The DUF38 domain-containing protein from Caenorhabditis nigoni presents a mixed surface: a helix bearing hydrophobic and polar side chains, bordered by loops that carry both oily and charged groups. A binder must cover the nonpolar parts without leaving polar groups buried and unpaired. Here the binder is a 118-residue nanobody, with recognition loops CDR1, CDR2 and CDR3. All structures and outcomes below are computed predictions, untested by experiment.

Target sequence: MTPPTLFHLAAKSLAQGIHKEKIPFDFKLDTKSSNAVVRELLELNTNNIKKLKTHKNQLSTLTELDLRKCQIDEEGVLNLKHFKLHSLEFGHLWLGTTTKFSK

Starting nanobody: QVQLVESGGGLVQAGGSLRLSCVVSGSISGIYPIGWYRQAPGKQRELVAAISQFGDTNYVDSVKGRFTISKDNAKKTVYLQMNSLKPEDTADYFCNLESFGLGYLDVWGQGTQVTVSS

Backbone model:
């Protein structure tokens, strides 16, 4: 288990604010922060994947996305086109229809 | 040109209290997370307490209920109130300011030693 850092707790705090829709999120994050915040958002609730569309400009620097615990449909996959992802993971899907992106 | 200066360390008996101060100097705009780390000899530096850019506080389990982080925006100062001190709290304590979302800025103070005698 890795001890928490100040950066990690800041990312968690922002993600909690976004999840609860209690704070304005109208500023752009750098890549490290975008990756951390999105990770925390999905850990809070996998339905937060929808917030990537809502905040696409603020999160435009996102490069890593782990959807292995998320259920995502074709529309959700298309909404990811905005991002220049270097790492994208999907979970094992029993329907066999989910696409796996690389890039 | 942001500087952090810690003070308030010293020697105290177990069960005692100390209040650490971290004064932020220089021009810094916006809201940055600030935290206290500690490092005992031969151990890795660990986060002890943090106050986020949004005012949320977090503590490592070993200090919950005993330590309190707070800030005074008018004095640009962050405090760590340390009560019920134990010998295992003996360490160098460091204040850290981390940029979050705005690019890289990672500022550390020089540290202040806390020694808790049994």
């Amino acid at each position: 288990m890795t001890p928490p850092t100040l950066f990690h707790l800041a990312a968690k705090s922002l993600a909690q604010g976004i999840h609860k829709e209690k704070i304005p999120f109208d500023f752009k994050l750098d890549t490290k922060s975008s990756n951390a915040v999105v990770r925390e958002l999905l850990e809070l609730n996998t339905n937060n994947i929808k917030k990537l569309k809502t905040h696409k400009n603020q999160l435009s620097t996102l490069t890593e996305l782990d959807l292995r615990k998320c259920q995502i449909d074709e529309e959700g996959v298309l909404n990811l086109k905005h991002f220049k992802l270097h790492s994208l993971e999907f979970g094992h899907l029993w329907l066999g229809t989910t696409t796996k992106f690389s890039k | 040109q942001v500087q952090l200066v810690e003070s308030g360390g010293g020697l105290v008996q177990a069960g005692g209290s100390l209040r650490l101060s971290c004064v932020v100097s220089g021009s810094i705009s916006g809201i940055y997370p600030i935290g206290w780390y500690r490092q005992a000899p031969g151990k890795q530096r660990e986060l002890v307490a943090a106050i986020s850019q949004f005012g949320d506080t977090n503590y490592v389990d070993s200090v919950k209920g005993r330590f309190t982080i707070s800030k005074d925006n008018a004095k640009k100062t962050v405090y760590l109130q340390m009560n019920s001190l134990k010998p295992e709290d003996t360490a160098d304590y460091f204040c850290n300011l981390e940029s979050f979302g705005l690019g890289y800025l990672d500022v550390w103070g020089q540290g202040t030693q806390v020694t808790v005698s049994s």

Numbering runs sequentially along each chain, without an antibody numbering scheme. Every edit is in the binder, and each candidate is built from and compared with the current lead, initially the starting nanobody.

## Candidate 1

With N58W+N96L+F100L, predicted affinity stays about where it was, and the current lead stands. In CDR3, L100 keeps much of the phenylalanine's hydrophobic contact but loses target A11 and V37. W58 in CDR2 adds target P4, and L96 settles against target L6, while binder D56 loses its hydrogen bond to target S13. Gains and losses may cancel.

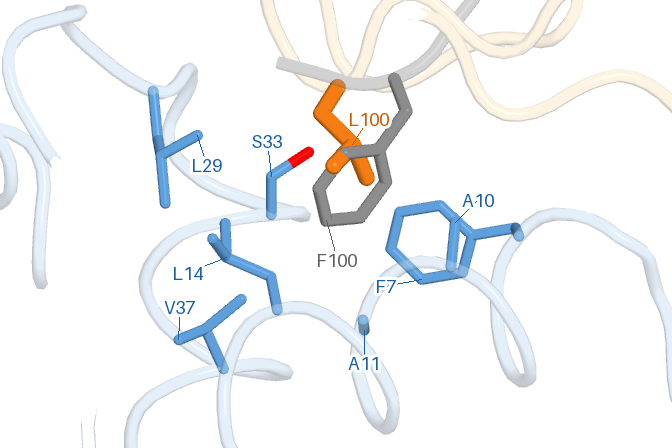
F100L beside target F7, A10, L14 and S33, with the old side chain gray, the new one orange and target residues blue. Dashes in these pictures mark polar contacts in a single prediction; a bond that most other predictions lack is treated as absent in the text.

## Candidate 2

The P33A+D56N+F100I variant is predicted to bind worse and is set aside. In the current lead, P33 of CDR1 rests on target L6 and A10, D56 bonds to target S13, and F100 spreads across the helix. Branched isoleucine may cover that surface less well than a ring, but the variant has no reliable modelled placement to show it.

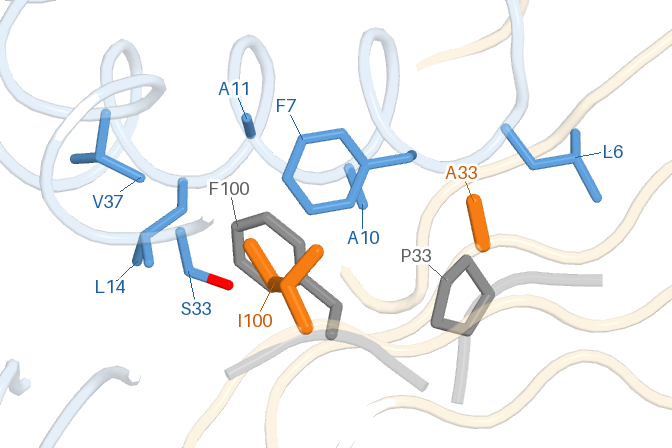
F100I and P33A near target L6, F7, A10 and L14.

## Candidate 3

Once D56F+E98Q+S99Y is in the sequence, expected affinity is lower. Phenylalanine cannot make D56's hydrogen bond to target S13, and glutamine removes the charge from E98, which lies against target L6 and F7. Binder S99 had no lasting contact. The new complex is too uncertain to separate these effects.

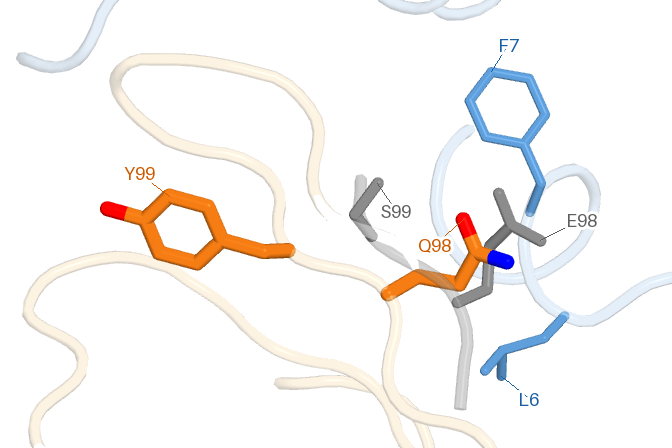
E98Q and S99Y near target L6 and F7.

## Candidate 4

With G35E+Q53L+E98L, predicted affinity falls sharply, and no dependable binding geometry emerges. Binder G35 only grazes target L6, so glutamate there may force bulk and charge against a hydrophobic group. The other edits replace Q53, marginal to the interface, and E98, which contacts target L6 and F7.

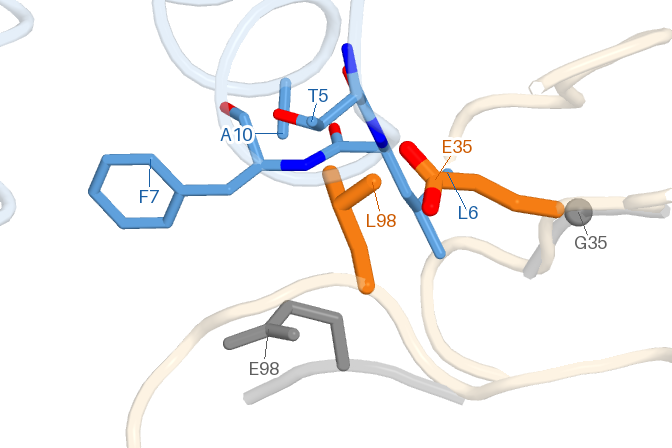
E98L and G35E near target T5, L6, F7 and A10, with the variant laid onto the earlier design's pose.

## Candidate 5

The P33A+D56Y+F100W variant is predicted to bind better and becomes the current lead. The binder shifts on the target. W100 covers target L6, F7 and A10, while binder I31 in CDR1 gains contact with target F7, A10 and A11, ground that F100 used to occupy. The small A33 retains target L6. Y56 trades a hydrogen bond for packing against target S13 and Q16.

Broader hydrophobic coverage plausibly outweighs the losses, which include the bond from binder Y37 to the target L6 backbone. P33A also appears in candidate 2, so its value cannot be judged apart from its companions.

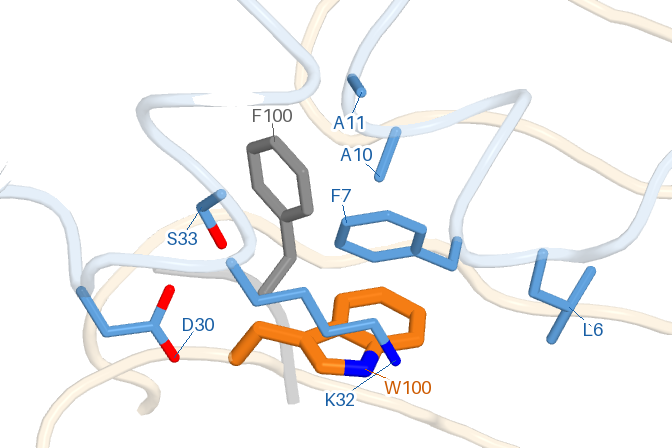
F100W among target L6, F7, A10 and A11.

## Candidate 6

Once I31F+I34E+Q53L is present, expected affinity is much lower. Binder I31 had filled a patch formed by target F7, A10, A11, L14, F27 and S33, whereas I34 and Q53 were peripheral. No trustworthy complex is modelled. Position 34 normally points into a nanobody's core, so a charge there could unsettle CDR1 whatever the merits of F31.

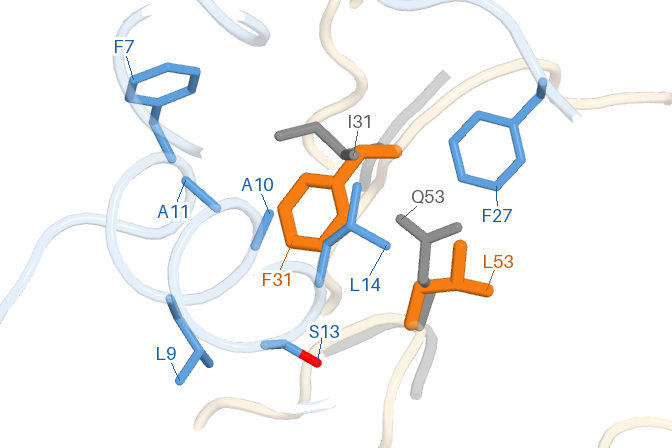
I31F and Q53L near target F7, A10, L14 and F27, with the variant laid onto the earlier design's pose.

## Candidate 7

With A33F+I51Y+S52A, predicted affinity falls. F33 reaches target A10 as well as L6, but the binder moves and its I31 loses target F7, A10 and A11. In CDR2, A52 lacks the hydroxyl that bonded to target S13, and Y51 makes no steady contact. The larger ring at 33 may gain locally while displacing a more useful neighbour.

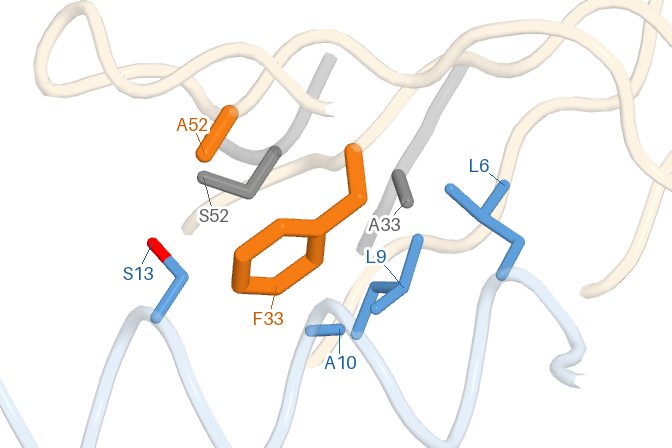
A33F and S52A beside target L6, L9, A10 and S13.

## Candidate 8

The I31R+G35S+Q53K variant is predicted to bind far worse, with no credible docking arrangement. Arginine brings a charge to the hydrophobic patch around target F7 and L14, probably a costly burial. Serine also adds a side chain near target L6, and lysine adds a charge near target F27.

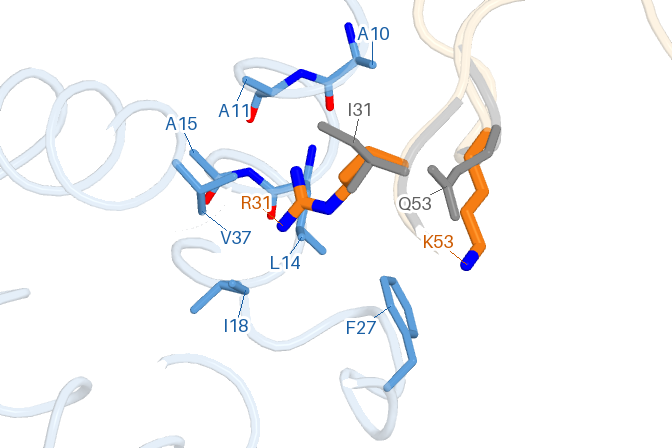
I31R and Q53K near target A10, A11, L14 and F27, with the variant laid onto the earlier design's pose.

## Candidate 9

Once Q53H+F54N+G101L is introduced, expected affinity is much lower. The ring of F54 in CDR2 had lain against target L14 and I23, which small, polar asparagine is poorly suited to cover. Binder Q53 and G101 had only glancing contacts. Without a reliable modelled complex, the lost ring remains only a suspect.

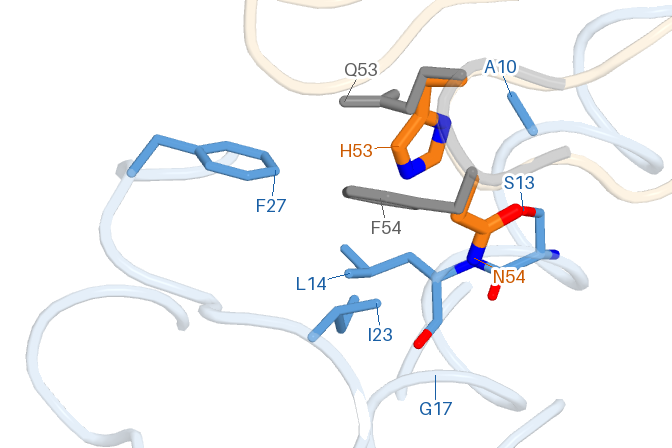
F54N and Q53H near target L14, G17, I23 and F27, with the variant laid onto the earlier design's pose.

## Candidate 10

With I34V+N96M+G101N, predicted affinity falls. M96 gains contact with target L6, as do binder L47 and A50, but binder E98 loses it and I31 loses target S33. V34 has no steady contact, and N101 merely skims target K28, L29 and D30. These exchanges do not clearly explain the decline.

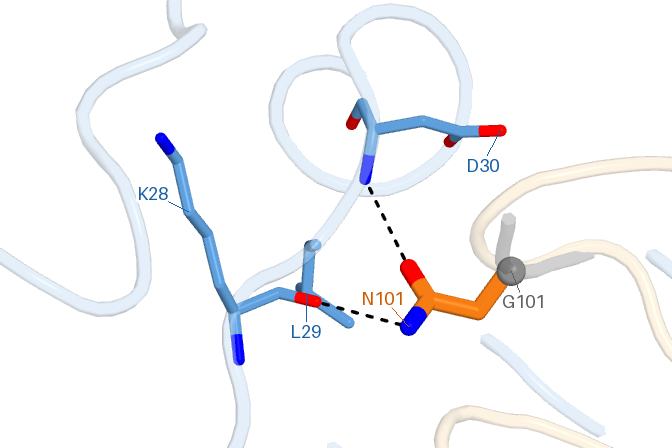
G101N beside target K28, L29 and D30.

## Candidate 11

The A33L+F54S+G101N variant is predicted to bind far worse, and its position on the target is unresolved. Serine again removes the ring that covered target L14 and I23, consistent with a need for nonpolar bulk at binder position 54. Leucine may also crowd target L6, and N101 replaces a flexible glycine.

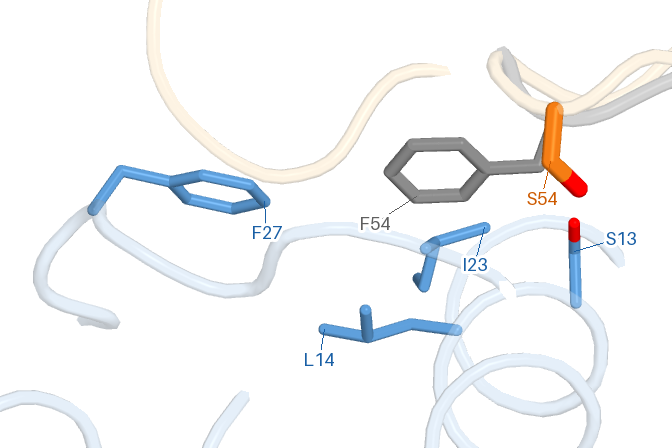
F54S near target S13, L14, I23 and F27, with the variant laid onto the earlier design's pose.

## Candidate 12

Once I31F+N58K+L102Y is in the sequence, expected affinity is much higher, and this becomes the current lead. F31 keeps the whole patch that isoleucine covered and extends to target L29. In CDR3, where L102 had no steady contact, Y102 lies against target F27 and hydrogen-bonds to D26. Tyrosine suits such a pair, offering a ring to one and a hydroxyl to the other.

K58 gives up contact with target P4, and binder F54 exchanges target L14 for G17. The new aromatics are the likeliest source of the gain, though neither is isolated. The result also suggests that I31F's companions caused the loss in candidate 6.

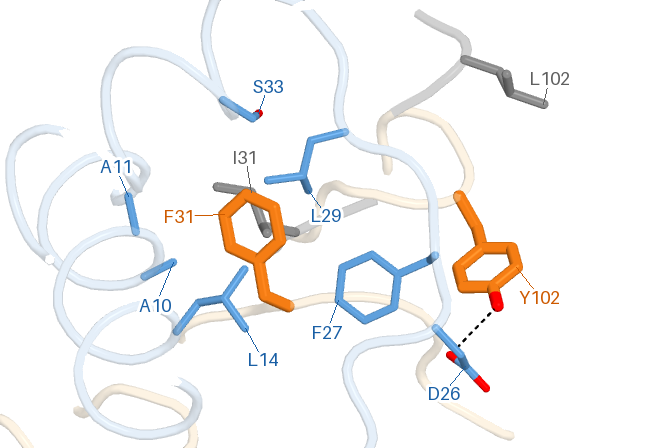
I31F and L102Y among target A10, L14, D26, F27 and L29.

## Candidate 13

With I34E+Q53L+D106S, predicted affinity drops steeply. E34 still just brushes target L6, L53 brushes target S13 and I23, and S106 in CDR3 stays clear. The contacts do not explain the loss; a charge buried within the nanobody might.

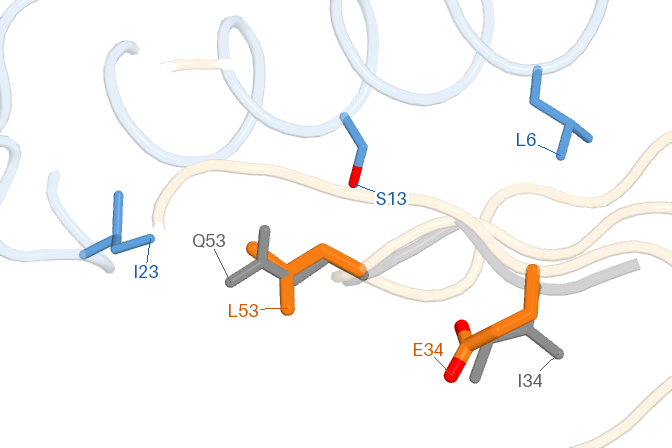
Q53L and I34E near target L6, S13 and I23.

## Candidate 14

The G30S+I34E+Q53L variant is predicted to bind far worse and has no convincing placement. Binder G30 had only grazed target F27. The I34E+Q53L pair has now accompanied a large loss with different third edits, which implicates the pair without separating its members.

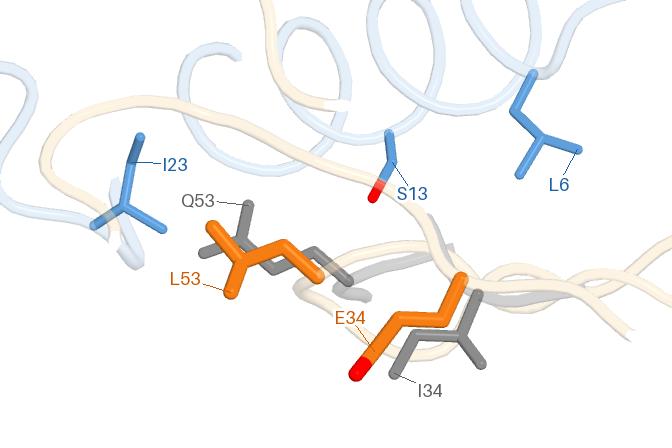
Q53L and I34E near target L6, S13 and I23.

## Candidate 15

Once F31M+T57V+N96Y is present, expected affinity is lower. M31 holds target F7, A10, A11 and L14 but loses F27, L29 and S33, suggesting that a flexible chain cannot span the patch as the ring does. V57 has no steady contact, binder Y56 loses target L9, and Y96's new contact with target L6 does not rescue the candidate.

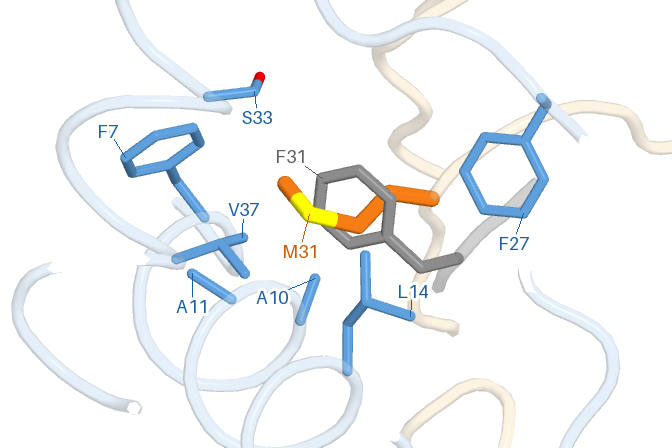
F31M among target F7, A10, A11, L14 and F27.

## Candidate 16

With F31Y+A33Y+Y56R, predicted affinity falls sharply, and the modelled complex is unreliable. Y31 brings a hydroxyl to a largely nonpolar patch, and Y33 adds bulk against target L6 and A10. Arginine replaces a tyrosine that lay along target L9, K12 and S13 and bonded to Q16, and it may be repelled by that lysine. Any of these could contribute.

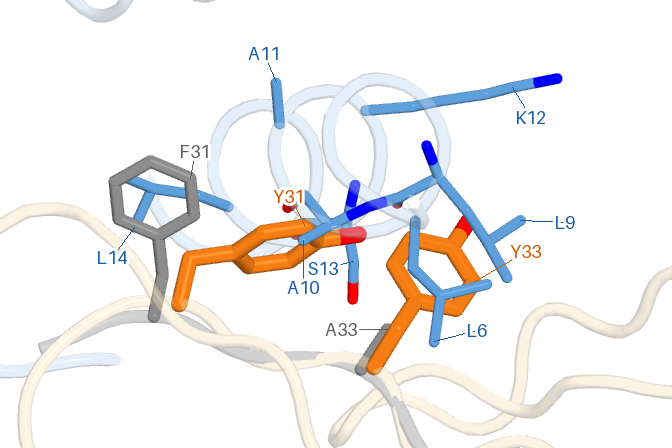
F31Y and A33Y near target L6, A10, A11 and L14, with the variant laid onto the earlier design's pose.

## Candidate 17

The A50P+I51L+G101D variant is predicted to bind far worse. P50 gains contact with target L9, while L51 and D101 remain marginal. Elsewhere, binder F31 loses target F7, A33 loses target A10, and F54 loses its backbone hydrogen bond to target S13. Proline may distort the strand entering CDR2, disturbing contacts at a distance.

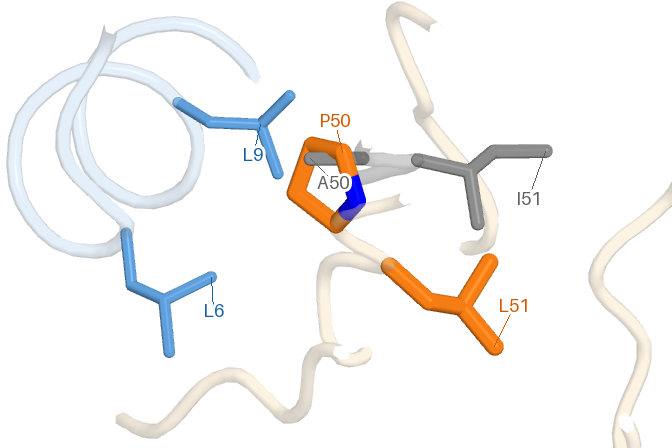
A50P and I51L beside target L6 and L9.

## Candidate 18

Once F31L+G35N+K58Y is introduced, expected affinity is much lower. L31 no longer reaches target F27 or L29. N35 meets target L6 and Y58 meets L9, but the binder shifts, separating its A33 from target L6 and A10 and breaking F54's backbone bond to target S13. As with earlier replacements of G35, crowding is a possible cause.

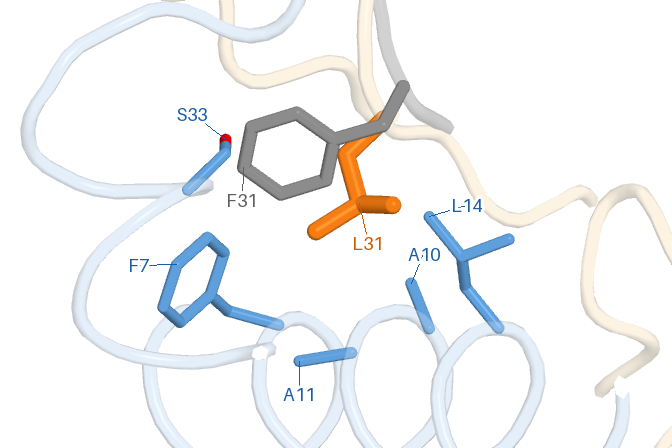
F31L near target F7, A10, A11 and L14, with the old binder laid onto the new pose.

## Candidate 19

With F31L+E98D+W100Y, predicted affinity falls, and the current lead stands. L31 retains only target A10, A11 and L14. The shorter D98 loses glutamate's hydrogen bonds to target T5 and the L6 backbone. Y100 preserves tryptophan's contacts and adds a bond to the target F7 backbone, so reduced reach at 31 and 98 is the likelier explanation.

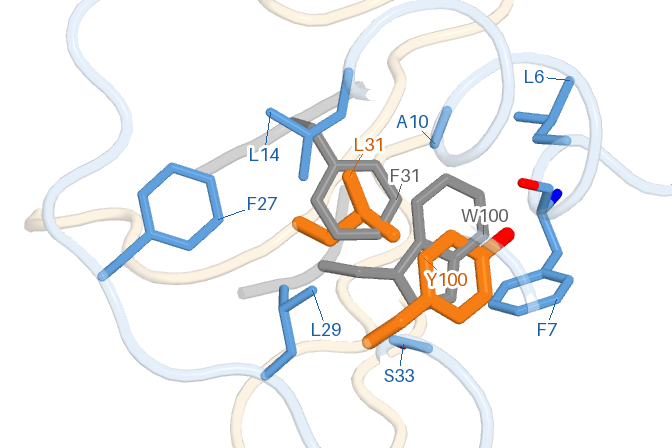
F31L and W100Y among target L6, F7, A10 and L14.

## The final design and its site

The best design overall is candidate 12, which carries I31F+P33A+D56Y+N58K+F100W+L102Y. It is predicted to bind far better than the starting nanobody, with moderate confidence in the modelled interface.

Final sequence: QVQLVESGGGLVQAGGSLRLSCVVSGSISGFYAIGWYRQAPGKQRELVAAISQFGYTKYVDSVKGRFTISKDNAKKTVYLQMNSLKPEDTADYFCNLESWGYGYLDVWGQGTQVTVSS

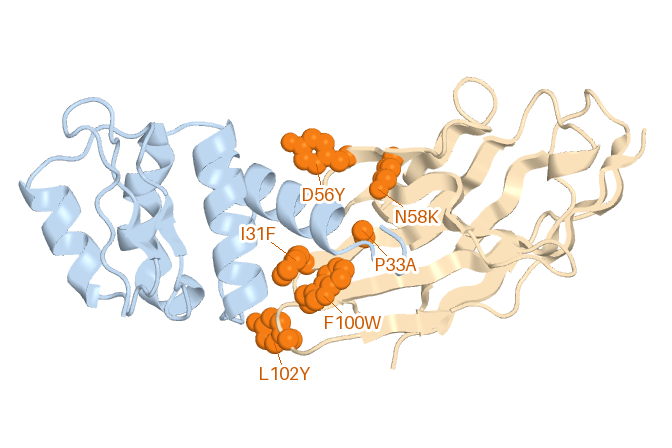
The whole final complex, with the target pale blue, the binder pale orange and side chains that differ from the start as orange spheres.

The predictions favor aromatic coverage of the target's helix and neighbouring loop. Phenylalanine at binder position 31 bridges target F7, A10, A11 and L14 to F27 and L29, while a large ring at 100 covers target L6, F7 and A10, with a small residue at 33 alongside. Binder F54 supplies nonpolar surface for target G17 and I23. Tyrosines suit the mixed edges, binder Y56 bonding to target Q16 and Y102 to target D26. Binder S52 offers a hydroxyl to target S13, and E98 has the length to reach target T5 and the L6 backbone. Framework residues Y37 and L47 hold target P4 and L6, respectively.

Because edits came in groups, the cautions are inferences. The predictions disfavor smaller or more polar replacements for binder F31 and F54, bulk at 33, side chains at G35 or G101, proline at 50, and the I34E+Q53L pair. They favor extending hydrophobic contact while preserving the hydrogen bonds around it and the nanobody's own core.